Client: My target is a YolD-like protein from Dialister, possibly just one domain of it.

Target sequence: MPDRKRTAQFMPFNGLRGYAEQVTAAQIRRAARREITEDRARALNDALLELEKGDTVAITYFTGNDYACTHTTIVEVDPVYRRLRTEDGIIRFKDLWDVVCE

Starting minibinder: HITLTLLERRVYEYNGTRLELGLLEVDEDGVEDEFVLAFLFPEGSDEVIIEITDNGITFTFIITKEDYESLDNAEEVMEFLYNQ

Backbone model:
Amino acid sequence: MPDRKRTAQFMPFNGLRGYAEQVTAAQIRRAARREITEDRARALNDALLELEKGDTVAITYFTGNDYACTHTTIVEVDPVYRRLRTEDGIIRFKDLWDVVCE
Amino acid sequence: HITLTLLERRVYEYNGTRLELGLLEVDEDGVEDEFVLAFLFPEGSDEVIIEITDNGITFTFIITKEDYESLDNAEEVMEFLYNQ
């Protein structure tokens, strides 16, 4: 809320040249998450169901700003709390884009 | 520390089978998230089918009606499923 105008309201915000562009840029960062299609979700579901402890995988996931890929080993697939536990940390199902066994 | 909040509930009945859907908000140490917890009660069955859906990823669990009735809230259900 305060950062809509950066609390510096010395000009009407609708008359500030470039204001719309800055709002759009902020929204782009917030909208960096890819939309999961039904086909993508089904592929993730199938991949998760086949995982076993000790599997070596490449995981593509949302970091909070963009997507990264990590190569790691599966510790546990937790379908109740919706987490993929790996030797390098926990990745939420909500953040998954792709999981590939290597 | 995990907190569950029921945001929305829908109940449907079709051919004697009842379906309850709950949209739940999870707050884990200040990180908020949402998921769907669904219960299906097949007519004439002593089983309850439970589906957990997040980001389109769905896992299905089956428990007895007796076990289901011993659980008082969504948190107890989740913990029961986790401990198998």

What is the site like?

Consultant: On the target, Leu44, Leu48, Leu49 and Phe93 form a hydrophobic patch beside the Pro79–Val80–Tyr81 loop, with basic Arg82, Arg83, Arg92 and Lys94 nearby. All structures here are modeled, and every binding effect is a prediction, not a measurement.

Client: Take the starting binder as the baseline. What about the swap T17Y, where the strand residue Thr17 has no steady target contact?

Consultant: It ranks higher and becomes the baseline. The binder shifts position, but Tyr17 makes no lasting contact either, so the contacts don't explain the gain.

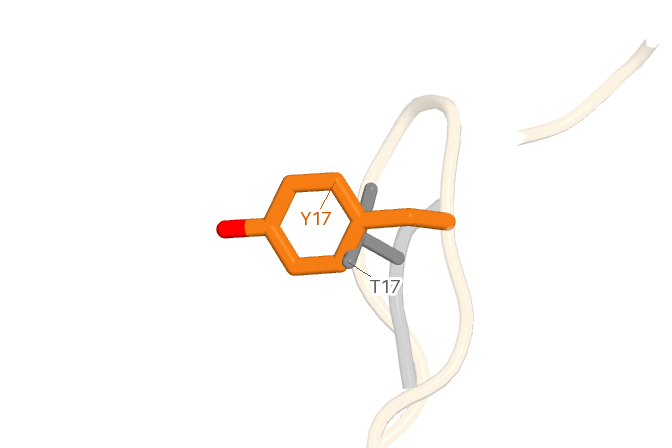
T17Y, with the old side chain gray and the new orange; target residues, blue in close-ups, are too distant to appear. Each close-up shows one of several predicted models, with close polar atoms joined by dashes; some don't hold up in repeat predictions, and the text doesn't count them.

Client: And F61L? The binder's Phe61, on a strand, rests against the target's Pro79 and Val80.

Consultant: Predicted affinity is far lower, and no reliable complex emerges. Leucine is hydrophobic too, but probably lacks the broad face needed to cover that loop.

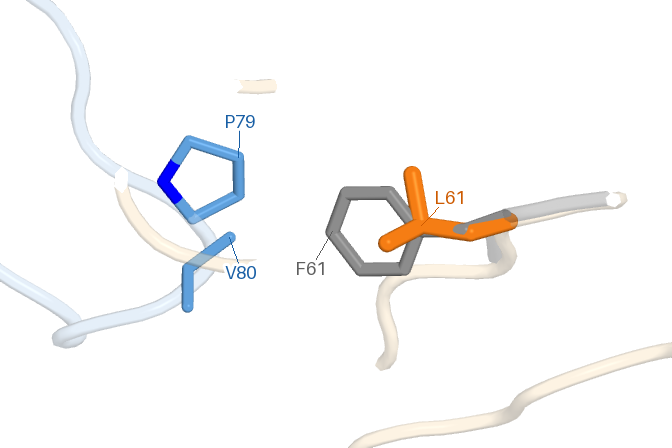
F61L overlaid on the earlier pose, beside target Pro79 and Val80.

Client: What of E28S with L81K? Loop residue Glu28 grazes target Arg83, and helical Leu81 lies against target Val80.

Consultant: This design badly underperforms in silico, with no dependable placement. A charge against valine is a plausible cause, though the swaps can't be separated.

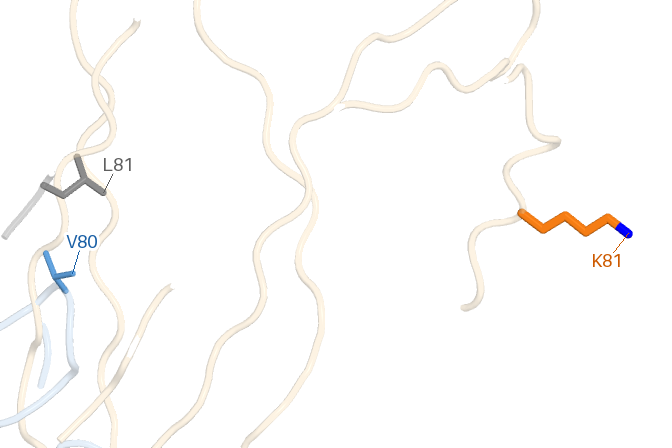
L81K overlaid on the earlier pose, near target Val80.

Client: D33W with F59V? Both are on strands: Asp33 touches the target's Lys94, and Phe59 its Leu48, Leu49, Pro79 and Phe93.

Consultant: It ranks far lower, and the binding mode is uncertain. Valine may underfill the hydrophobic patch, or losing an acid beside lysine may hurt.

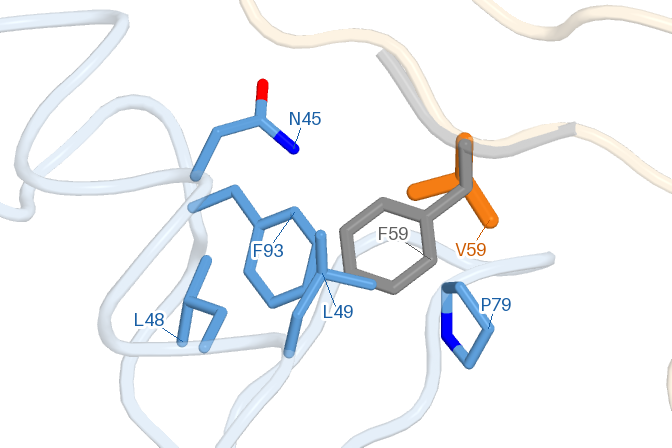
F59V overlaid on the earlier pose, among target Leu48, Leu49, Pro79 and Phe93.

Client: V31D with I62T? Neither strand position holds a steady target contact.

Consultant: The pair outperforms the baseline in silico and replaces it. In a shifted pose, Asp31 forms a salt bridge with target Arg92, Thr62 hydrogen-bonds to target Gln9, and binder Ile2 gains contact with target Tyr81. Either new polar side chain could contribute.

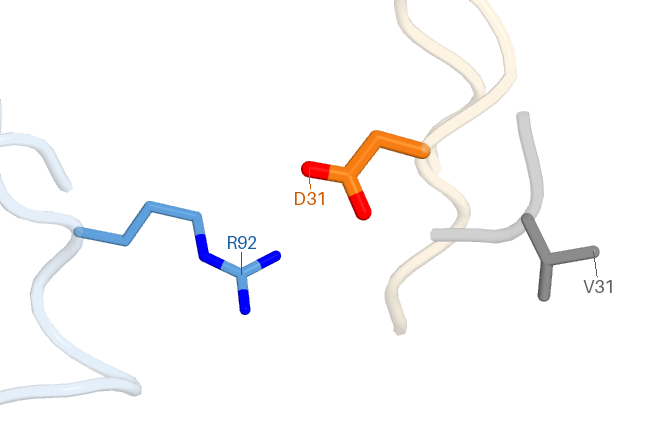
V31D near target Arg92, with the old binder overlaid on the new pose.

Client: T58E with Q84E? Strand residue Thr58 hydrogen-bonds through its backbone to target Asn45, and terminal Gln84 brushes target Thr7.

Consultant: Predicted affinity is lower. Glu58 keeps the backbone bond and pairs with target Arg17, but sits near target Glu21, while Glu84 only skims target Arg4. Repulsion between the glutamates, or lost packing on target Val23 and Phe13, may outweigh the new salt bridge.

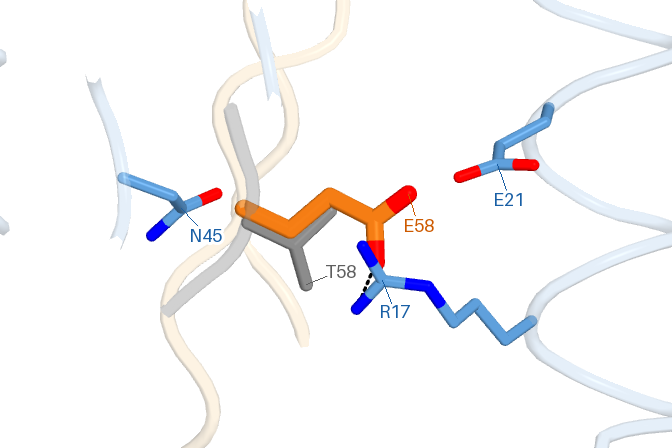
T58E with target Arg17, Glu21 and Asn45.

Client: How about T58Q with Y82F? Besides Thr58's backbone bond, this involves helical Tyr82, which lies against the target's Asp78, Val80 and Tyr81.

Consultant: That ranks far lower, without a trustworthy pose. Neither swap removes the backbone group or the aromatic ring, so the cause is unclear.

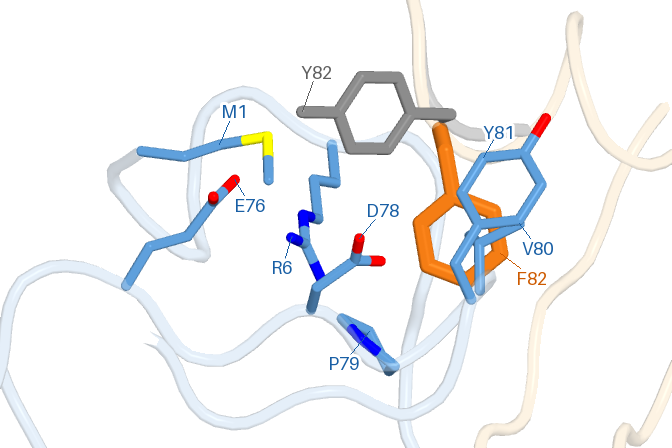
Y82F overlaid on the earlier pose, near target Asp78, Val80 and Tyr81.

Client: F35E with V36Q? These strand neighbors touch target Arg82 and Val23, respectively.

Consultant: The design underperforms heavily in silico and finds no convincing placement. Glutamate might seem to suit arginine, but together the swaps give up nonpolar packing, which may matter more.

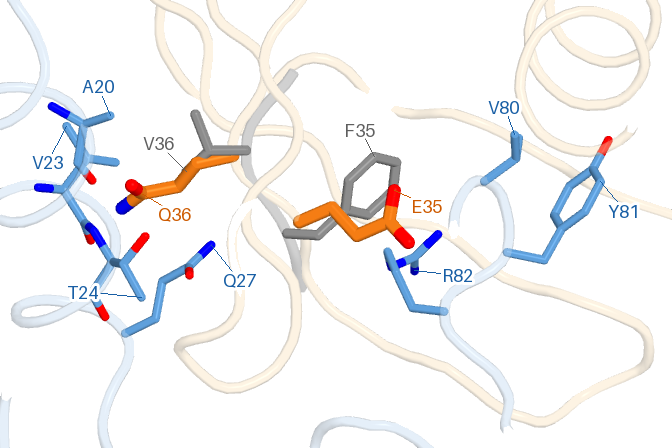
F35E and V36Q overlaid on the earlier pose, near target Val23 and Arg82.

Client: I49G? Ile49, on a strand, only just reaches target Met11.

Consultant: Predicted affinity falls sharply, and the pose is unreliable. So faint a contact hardly explains that; flexible glycine may destabilize the binder's own sheet.

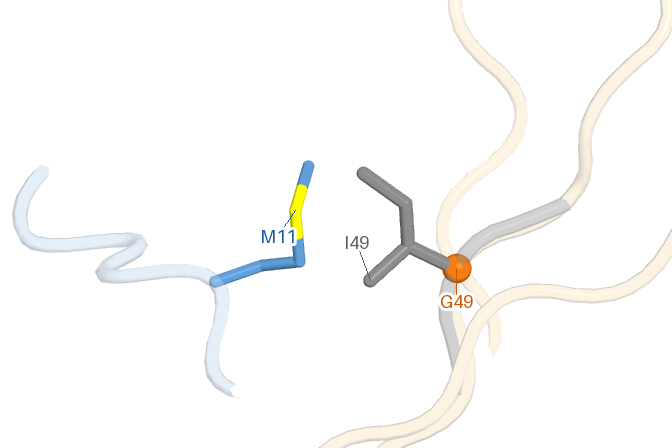
I49G overlaid on the earlier pose, near target Met11.

Client: R10Y? Arg10, on the first strand, lies against target Tyr19 and hydrogen-bonds to it.

Consultant: It ranks about level, so the baseline stays. The binder moves, Tyr10 finds no steady partner, and other packing on target Tyr19 and Val23 disappears. Those contacts appear dispensable.

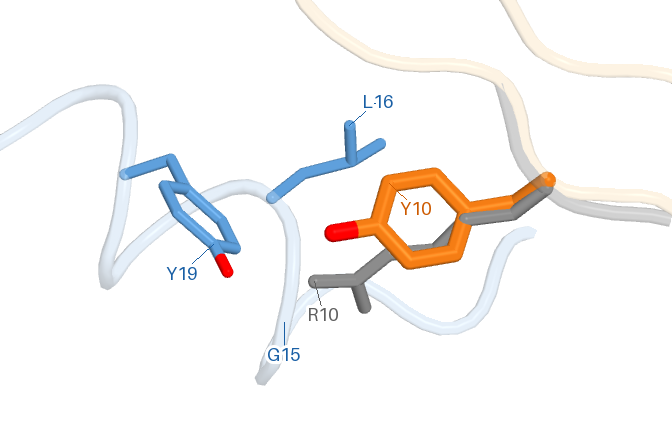
R10Y near target Leu16 and Tyr19, with the old binder overlaid on the new pose.

Client: Y12R with T58I? Strand residue Tyr12 also packs and hydrogen-bonds with target Tyr19, and Thr58 has its backbone bond to target Asn45.

Consultant: This ranks far lower, with no credible complex. Either swap could be responsible, though every design replacing Thr58 so far has fallen behind.

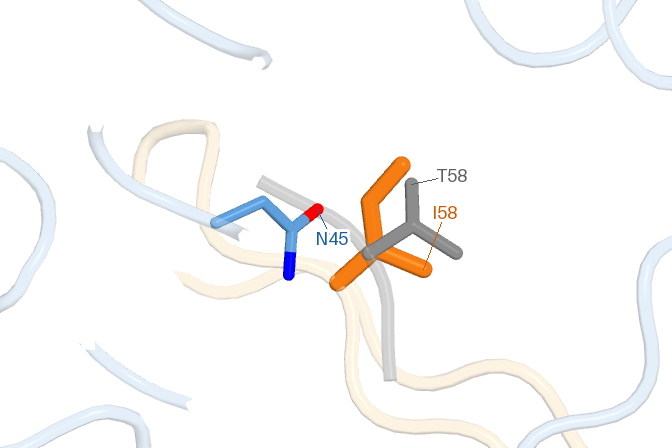
T58I overlaid on the earlier pose, beside target Asn45.

Client: E34M? Strand residue Glu34 touches target Gln27 and makes a backbone hydrogen bond to target Lys94.

Consultant: Predicted affinity is essentially unchanged, and the baseline stands. The pose shifts and Met34 bonds through its backbone to Gln27. Binder Asp33 loses its salt bridge to target Arg92, while packing around target Leu16 and Tyr19 rearranges. The acid at 34 seems optional.

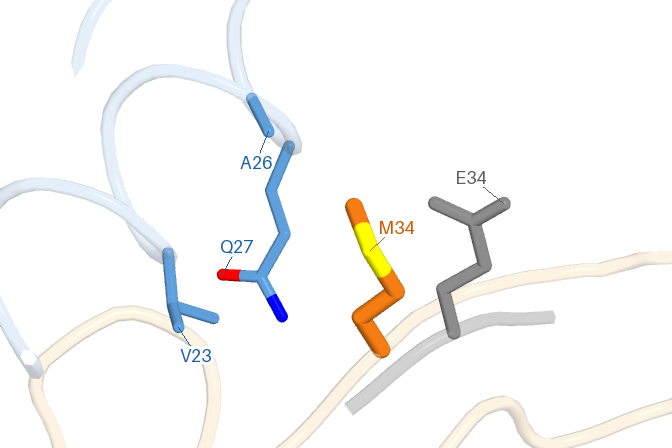
E34M with target Val23, Ala26 and Gln27.

Client: M78N? Met78, in the binder's second helix, lies against target Val80 and Tyr81.

Consultant: It underperforms by a wide margin in silico. Asn78 still touches both, but the binder shifts and loses its Ile2 contact with target Tyr81 and its Val36 contact with target Val23. A short polar amide probably suits this nonpolar surface poorly.

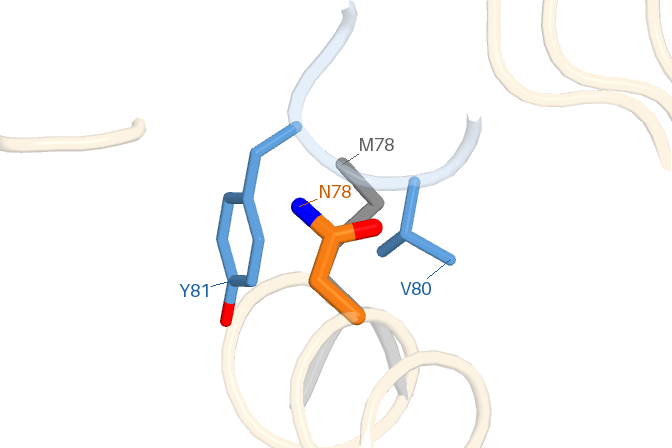
M78N near target Val80 and Tyr81, with the old binder overlaid on the new pose.

Client: E28D with Y82Q? Glu28 now forms a salt bridge with target Arg83, and Tyr82 covers target Asp78, Val80 and Tyr81.

Consultant: Predicted affinity is much lower. Asp28 retains the bridge in a shifted pose. Gln82 hydrogen-bonds to Asp78 and touches Tyr81 but leaves Val80. The missing ring is the likelier culprit, though it isn't isolated.

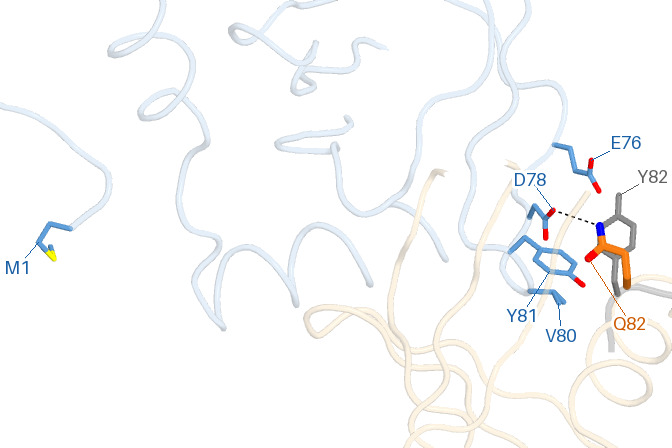
Y82Q with target Asp78, Val80 and Tyr81.

Client: Y14G, D72S and E79D together? In the loops, Tyr14 touches target Leu16 and Asp72 has no steady partner; helical Glu79 grazes target Tyr81.

Consultant: This ranks far higher and becomes the baseline. Gly14 and Ser72 make no steady contact, and Asp79 still only grazes Tyr81. The binder repositions: its Glu25 pairs with target Arg82 and its Glu32 makes a backbone bond to target Lys94, while Glu28's bridge and packing on target Leu16 and Tyr19 go. The benefit may come from this reseating, but no single swap can be credited.

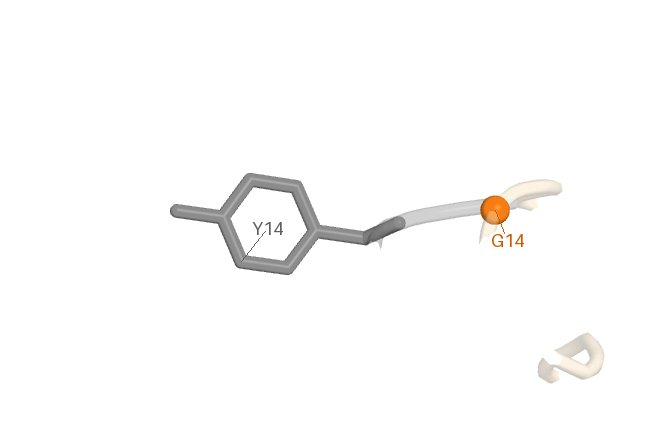
Y14G, with the old binder overlaid on the new pose and no target residue close enough to draw.

Client: E32D, E34K and F59Q? Glu32 has that backbone bond, Glu34 now lacks a steady partner, and Phe59 fills the target's hydrophobic patch.

Consultant: The design ranks far lower, and its placement is uncertain. A polar amide among leucines is suspect, as is adding lysine near a basic surface.

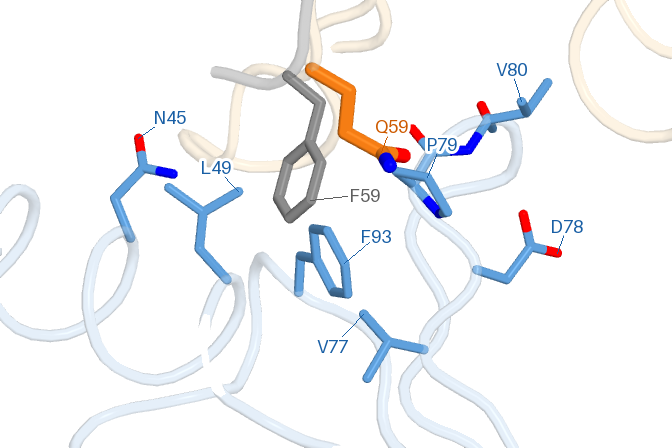
F59Q overlaid on the earlier pose, near target Leu49, Pro79 and Phe93.

Client: F59Y alone, where Phe59 meets target Leu48, Leu49, Pro79 and Phe93?

Consultant: Predicted affinity drops steeply, with no reliable pose. Only a hydroxyl is added, suggesting the patch has neither room nor a partner for it. The other designs replacing Phe59 also fit a need for snug nonpolar packing.

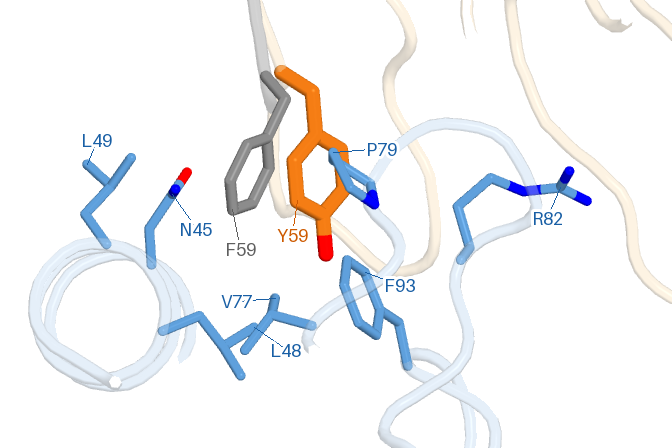
F59Y overlaid on the earlier pose, among target Leu48, Leu49, Pro79 and Phe93.

Client: L81M with Y82F? Both helical residues touch target Val80, and Tyr82 also meets target Asp78 and Tyr81.

Consultant: It matches the baseline in silico and isn't carried forward. Met81 only brushes Val80, Phe82 keeps tyrosine's contacts, and binder Asp54 gains contact with target Phe93. The hydroxyl looks dispensable, which casts suspicion on T58Q in the earlier pairing, although that baseline differed.

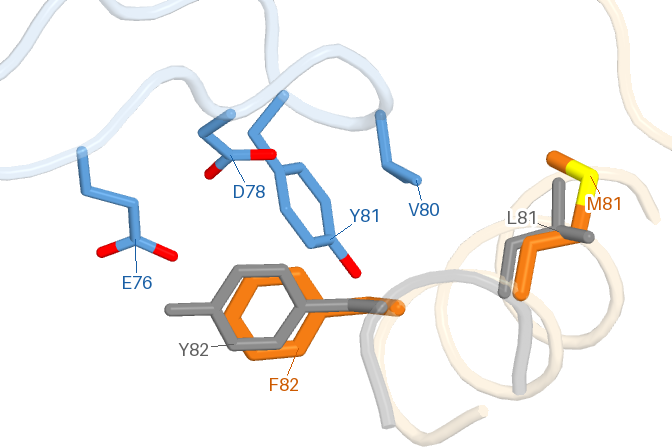
L81M and Y82F near target Asp78, Val80 and Tyr81.

Client: Which design is best overall?

Consultant: The one carrying T17Y, V31D, I62T, Y14G, D72S and E79D. It ranks far higher than the start, with a confidently predicted interface.

Final sequence: HITLTLLERRVYEGNGYRLELGLLEVDEDGDEDEFVLAFLFPEGSDEVIIEITDNGITFTFTITKEDYESLSNAEEVMDFLYNQ

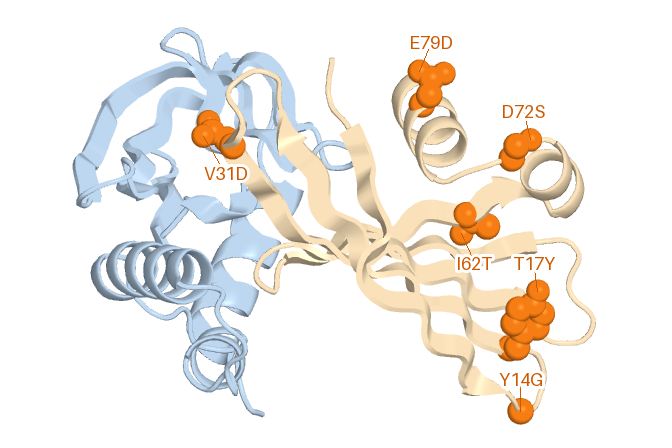
The final complex, target pale blue and binder pale orange, with side chains that differ from the start as orange spheres.

Client: So what does this target want?

Consultant: The predictions favor a preserved hydrophobic core. Binder Phe59, alongside Ile57, fills the patch of target Leu44, Leu48, Leu49 and Phe93. Binder Phe61, Met78, a nonpolar residue at 81 and an aromatic ring at 82 cover the target's Pro79–Tyr81 loop. Threonine is the safest choice at 58, whose backbone bonds to target Asn45.

Acids suit the basic rim. In the final model, binder Glu25, Asp33 and Asp54 pair with target Arg82, against which binder Phe35 and Ile52 also pack, and Glu25 reaches target Arg83 too. The gains came from designs that changed peripheral positions and shifted the pose; even Asp31's salt bridge doesn't persist.

The predictions argue against shrinking the core side chains or making them polar, adding a hydroxyl at 59, and putting glycine at strand position 49.